# Designing a minibinder against SsrA-binding protein

Our target is SsrA-binding protein from Pseudomonadota: MSIIDNRKAFHDYFIEETYEAGLVLEGWEVKAIRAGRANIKEAYVILRGEELFILGMHISALQSASTHVETDPVRTRKLLMHAKEIAKLIGKVERAGFTLVPLDLHYAKGRIKATIGLAKGKKQYDKRESEKERDWERDKARLMRVKT

We start from this minibinder: SEMEEIREVVLRLLRVTSDPEIRRAARYLLRRVEEVIEYMGSGIPEFQLRRIARNFKEELSGLIRRFLRIRAAQ

Predicted complex (target, then binder):
Amino acid sequence: MSIIDNRKAFHDYFIEETYEAGLVLEGWEVKAIRAGRANIKEAYVILRGEELFILGMHISALQSASTHVETDPVRTRKLLMHAKEIAKLIGKVERAGFTLVPLDLHYAKGRIKATIGLAKGKKQYDKRESEKERDWERDKARLMRVKT
Amino acid sequence: SEMEEIREVVLRLLRVTSDPEIRRAARYLLRRVEEVIEYMGSGIPEFQLRRIARNFKEELSGLIRRFLRIRAAQ
Repeated sequence: MSIIDNRKAFHDYFIEETYEAGLVLEGWEVKAIRAGRANIKEAYVILRGEELFILGMHISALQSASTHVETDPVRTRKLLMHAKEIAKLIGKVERAGFTLVPLDLHYAKGRIKATIGLAKGKKQYDKRESEKERDWERDKARLMRVKT
Repeated sequence: SEMEEIREVVLRLLRVTSDPEIRRAARYLLRRVEEVIEYMGSGIPEFQLRRIARNFKEELSGLIRRFLRIRAAQ
């Protein structure tokens, strides 16, 4: 059962293959994800020491979280995947110009899992991206004119 | 770099706004920007960095526009 989809990833990337990964989550994170308080739009996956990590995943603690629990919404989280699959991904990322992108969070056998896409970026010009860049430059200029 | 540009703009917003909601959001954004800067040398592909930067710019533009609206109302 899907919890959250990274729909923009399918717009930005050609997805070649998908892999299922577990996540090392704290109790407050599990509760928050179940309540729909997760955002993977800015998330990315890195390789470190033959392990995979998801970064930039934002999880907002529920108000019911204990005050004795540190709730870093953007902490680095380890992904769990079989060693042979990690080795395959390492080779493809290094030799074939692929990147790894989180595509969704979902339930599998009562646990929260992620789908990781082996992906290549699309090289398409997007008119909306050009308009957003112009908006950025305008807003930045407006801010810079404000007295400090 | 593009990410460092974004960092500087977040810091500028923090210097000029007293709004607690904008400050909270800007501080969270700053942490996320600084995390990406830390990992830029660790093999994040350029296409992915541009995508991340685009998303940060959209979020920051929204905060700037909110700040400007509040300022204009005062």

Every structure and binding effect here is predicted by computer, not measured.

## Y39→A and R51→K

In the binder's second helix, Y39 touches target I46, R48 and L55. In the third, R51 pairs with target D12 and contacts N6, Y13 and K41. The doubly mutated binder is predicted to grip about as tightly, so the start remains our working design. A39 keeps only target R48, and K51 just grazes Y13. The contacts don't explain why these losses cost so little.

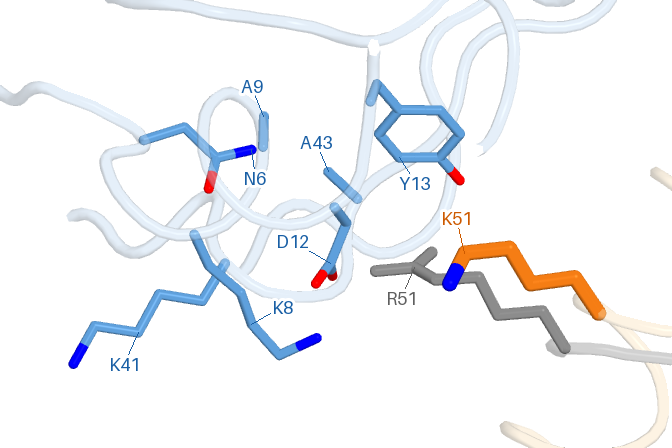
R51→K near target D12 and Y13, with the old side chain gray, the new one orange and target residues blue. Each close-up shows one of several predicted models, with close polar atoms joined by dashes; the description keeps to bonds found in a majority of the models.

## E8→A and R12→Q

In the first helix, E8 has no lasting target contact, while R12 lies against target L143, M144 and T148. These mutations leave predicted binding about where it was, and we keep neither. Q12 still hydrogen-bonds to the target backbone, a job that apparently needs no charge.

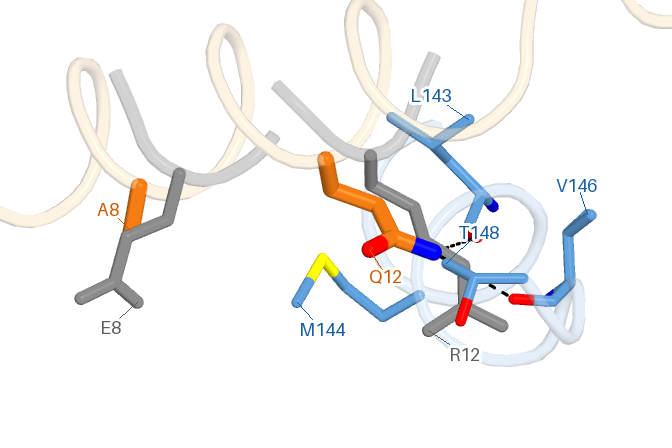
R12→Q and E8→A, with target L143, M144, V146 and T148.

## E35→F and P45→Y

E35, in the second helix, touches target L55, and P45, in the following loop, touches target T99. Against the working design, this pair is predicted to make a far better binder, and we carry both forward.

The binder shifts, with F35 meeting target I46, F53 and T76, and Y45 meeting target V93 and E94. Taking a charge away from a largely hydrophobic patch may help, as may replacing the rigid proline.

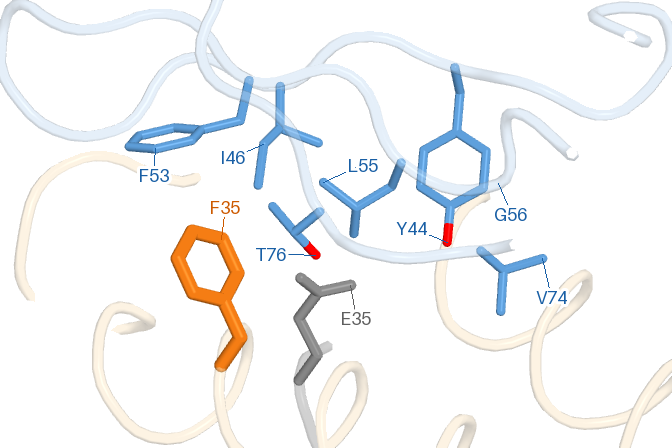
E35→F beside target I46, F53, L55 and T76.

## Y28→Q and Y45→S

Y28, in the second helix, rests on target D72 and P73, and Y45 on target V93 and E94. The mutated form is predicted to grip less tightly, so both tyrosines stay. Q28 keeps only target D72, and S45 merely brushes F98. Losing either ring's surface could be responsible.

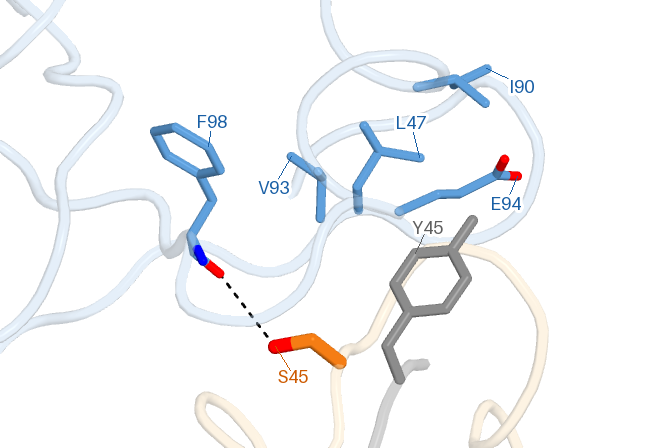
Y45→S near target V93, E94 and F98.

## Y39→A and Y45→S

Here Y39 touches target R48, while Y45 still lies on target V93 and E94. Placed in the working design, these mutations shift predicted binding favorably, and we adopt both.

A39 still reaches target R48, S45 makes only glancing contacts, and binder Q48 settles against target T99. Neither ring seems necessary, which casts suspicion on Y28→Q in the previous design.

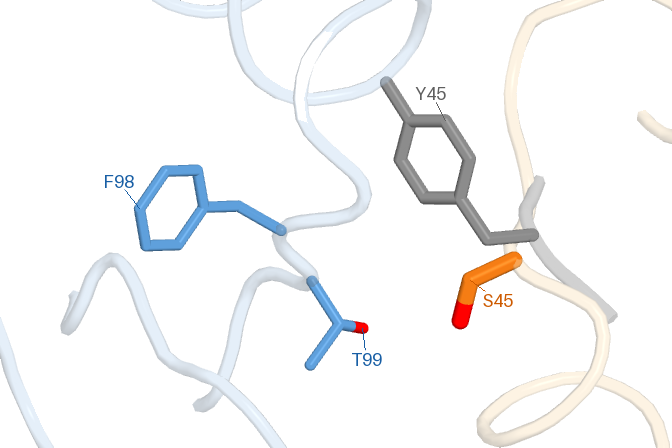
Y45→S near target F98 and T99, with the old binder laid onto the new pose.

## F35→E and S45→P

Now we restore two starting residues. F35 sits among target I46, R48, F53, L55 and T76, while S45 skims target F98 and T99. The pair is predicted to leave a far poorer binder, and we drop it.

E35 offers only a hydrogen bond to target T76, and P45 touches target V93. A carboxylate is costly to strip of water and probably suits this patch badly, though the proline may share the blame.

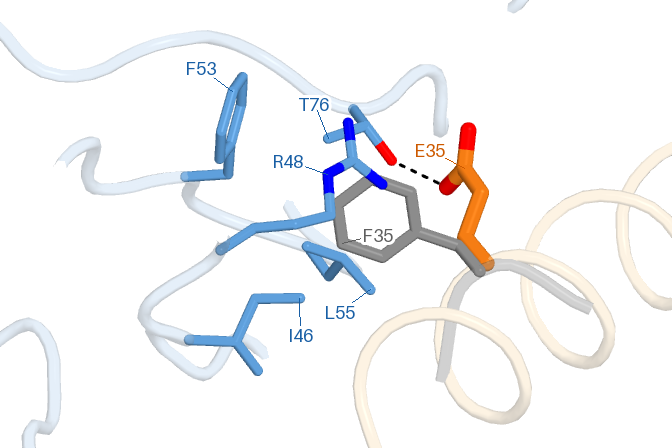
F35→E among target I46, R48, F53, L55 and T76.

## F35→A and N55→Q

F35 covers that same patch, while N55, in the third helix, hardly reaches target E42. The mutated form is predicted to grip more tightly and becomes our working design.

A35 only grazes target Y44, but the longer Q55 lies against target K41 and E42 and hydrogen-bonds to the K41 backbone. Binder Y28 also gains a hydrogen bond to target H58. These bonds may explain the gain, and the ring at 35 looks dispensable.

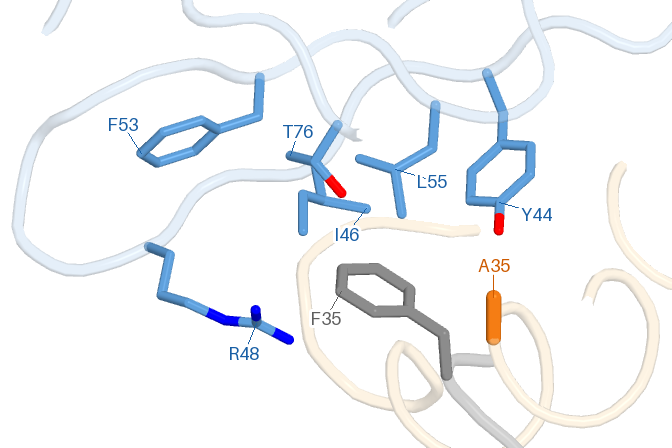
F35→A near target Y44, I46, F53 and L55.

## L13→M and R32→Y

First-helix L13 touches target L143. Second-helix R32 forms a salt bridge with target E42 and leans on H58 and V74. In the working design, these mutations shift predicted binding very unfavorably, and we discard them.

M13 keeps its contact, but Y32 meets only target G56 and V74. The binder moves, and its S42 loses a backbone hydrogen bond to target L47. The missing salt bridge may have steadied the whole arrangement.

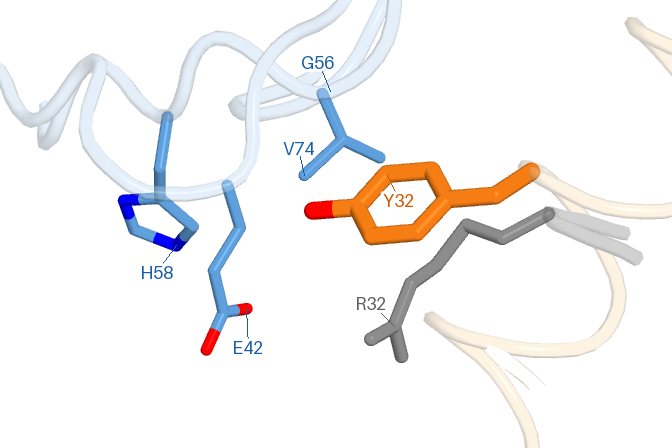
R32→Y with target E42, G56, H58 and V74.

## V16→I and K57→F

First-helix V16 touches target V146, while third-helix K57 pairs with target E133 and lies along W136. These mutations are predicted to leave a poorer binder, so neither stays. I16 adds target L143 and T148, and F57 keeps W136 but cannot form the salt bridge. That loss plausibly outweighs the extra hydrophobic contact.

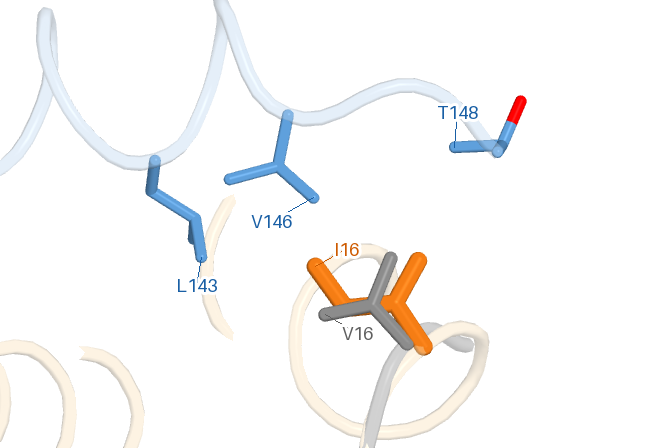
V16→I beside target L143, V146 and T148.

## Y28→L and Q55→Y

Y28 contacts target H58, P73 and V74, and Q55 contacts target K41 and E42. This form is expected to grip about as tightly, so the working design stands.

L28 keeps target P73 and V74, and Y55 keeps both neighbors. Each position loses its hydrogen bond, so neither bond seems essential, although new ones from binder R51 to target N6 and K41 may compensate.

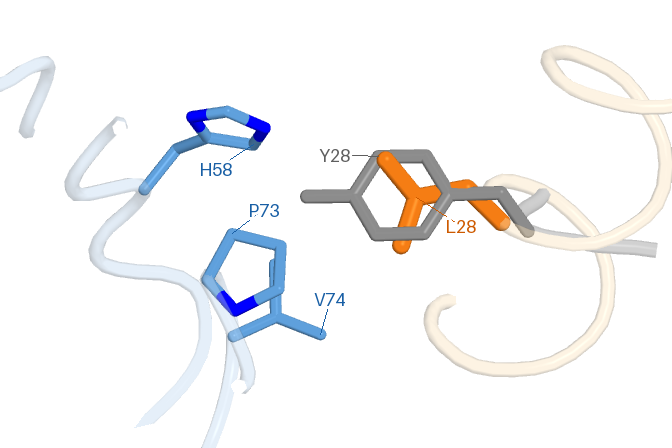
Y28→L with target H58, P73 and V74.

## F47→E and K57→M

F47, early in the third helix, nestles against target D12, Y13, G121 and K122, while K57 holds target E133 and W136. Together these mutations shift predicted binding sharply for the worse, and we keep neither.

E47 scarcely reaches target G121, and M57 retains only W136. Replacing a ring with an acid near target D12 probably hurts, and the E133 salt bridge is gone again.

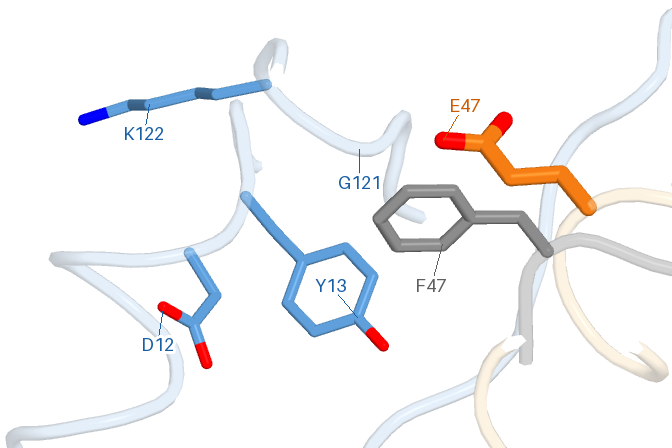
F47→E among target D12, Y13, G121 and K122.

## S42→K and R51→K

Loop residue S42 touches target I46 and bonds backbone to backbone with L47. R51 contacts target D12 and Y13. The pair is predicted to make a far poorer binder and is set aside.

K42 loses the backbone bond, while K51 keeps its partners but sits near the like charge of target K8. Since R51→K was tolerated in our first design, the loop is the likelier cause.

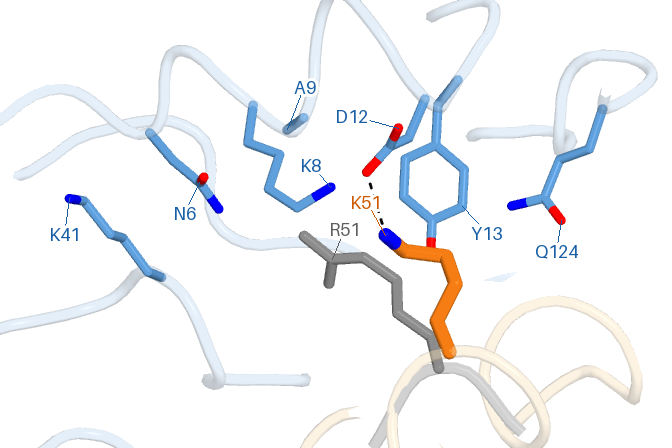
R51→K near target K8, D12 and Y13.

## I44→V and Q48→A

Loop residue I44 touches target Y44 and I46, and third-helix Q48 hydrogen-bonds to target T99 and the L100 backbone. The trimmed form is predicted to grip far less tightly, so we leave it.

V44 keeps only target I46, A48 has no stable partner, and binder S42 and G43 lose their hydrogen bonds to the target. The longer side chains may help seat the loop against the target's strands.

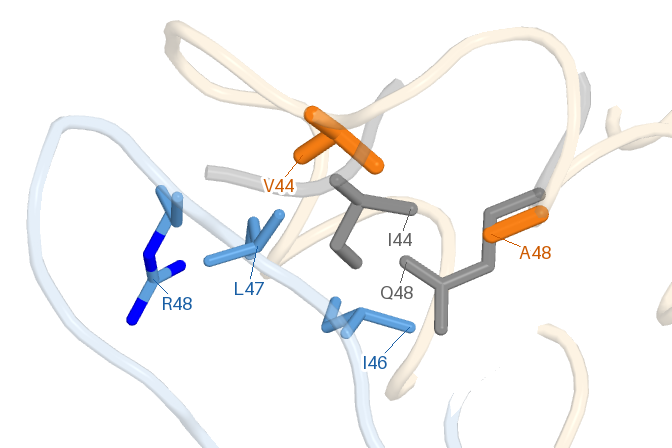
Q48→A and I44→V with target I46, L47 and R48, the old binder laid onto the new pose.

## Y28→Q and R51→K

Y28 lies on target H58, P73 and V74, and R51 on target D12 and Y13. Placed in the working design, these mutations weaken predicted binding greatly, and neither is kept.

Q28 makes no lasting contact, and K51 again pairs with target D12 close to K8. With leucine tolerated earlier, position 28 seems to need hydrophobic surface, though the lysine may contribute.

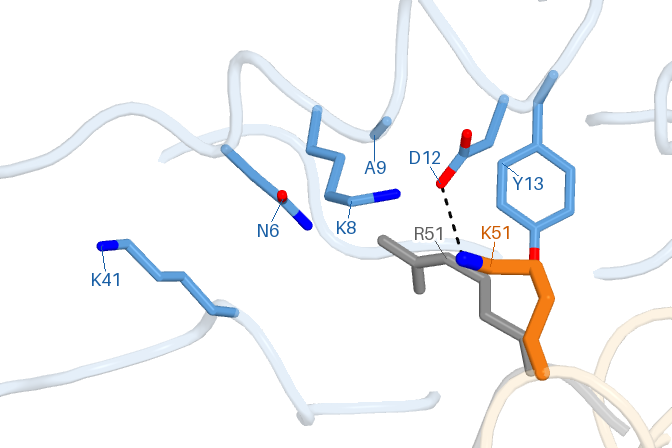
R51→K beside target N6, K8, D12 and Y13.

## Q48→A and R51→P

Q48 bonds to target T99 and L100, and R51 pairs with target D12. These mutations are predicted to leave a far poorer binder, and we reject them. The binder shifts, with A48 only brushing target V93 and P51 target T99. Beyond the lost polar bonds, proline may distort the third helix.

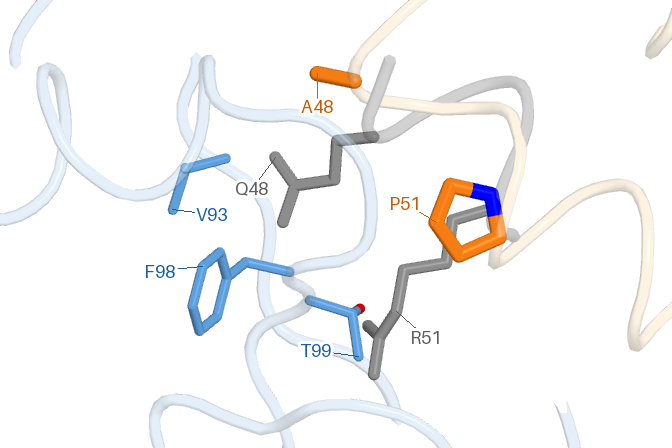
R51→P and Q48→A near target V93, F98 and T99, with the old binder laid onto the new pose.

## A35→W and K57→W

A35 grazes target Y44, and K57 engages target E133 and W136. The double-tryptophan form is predicted to grip far less tightly, so the working design stays.

W35 covers the patch that F35 did, and W57 keeps only target W136. The binder shifts, and its Y28 leaves target H58. The lost salt bridge, the added bulk or both could be responsible.

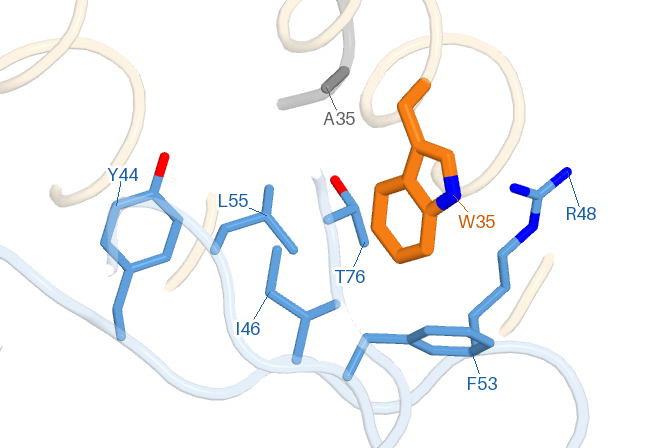
A35→W among target I46, R48, F53, L55 and T76.

## What this target wants

The best design carries E35→A, Y39→A, P45→S and N55→Q. It is predicted to bind far better than the start, with a confidently modelled interface.

Its sequence is: SEMEEIREVVLRLLRVTSDPEIRRAARYLLRRVEAVIEAMGSGISEFQLRRIARQFKEELSGLIRRFLRIRAAQ

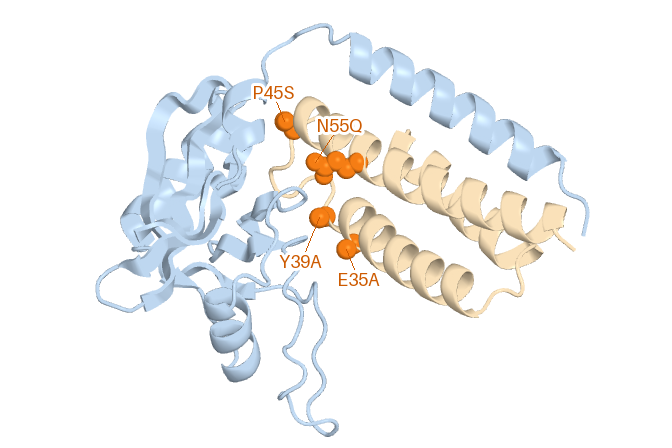
The final complex, with the target pale blue, the binder pale orange and side chains that differ from the start as orange spheres.

The predictions favor a binder loop seated on the target's strands, with S42 bonded through its backbone, hydrophobic I44 beside it and the Q48 amide reaching target T99 and L100. They favor a ring at binder position 47, tyrosine or leucine at 28, and positive residues at 32, 51 and 57 facing target E42, D12 and E133. Binder V9, L13, L60, I64 and F67 supply a hydrophobic face for target W136 and L143, though most went untested. Small side chains suffice at 35, 39 and 45, and glutamine suits 55.

The predictions discourage glutamate at 35 combined with proline at 45, an acid at 47, lysine at 42, alanine at 48, proline at 51 and hydrophobic replacements for K57. Because the mutations came in pairs, each single-position preference remains an inference.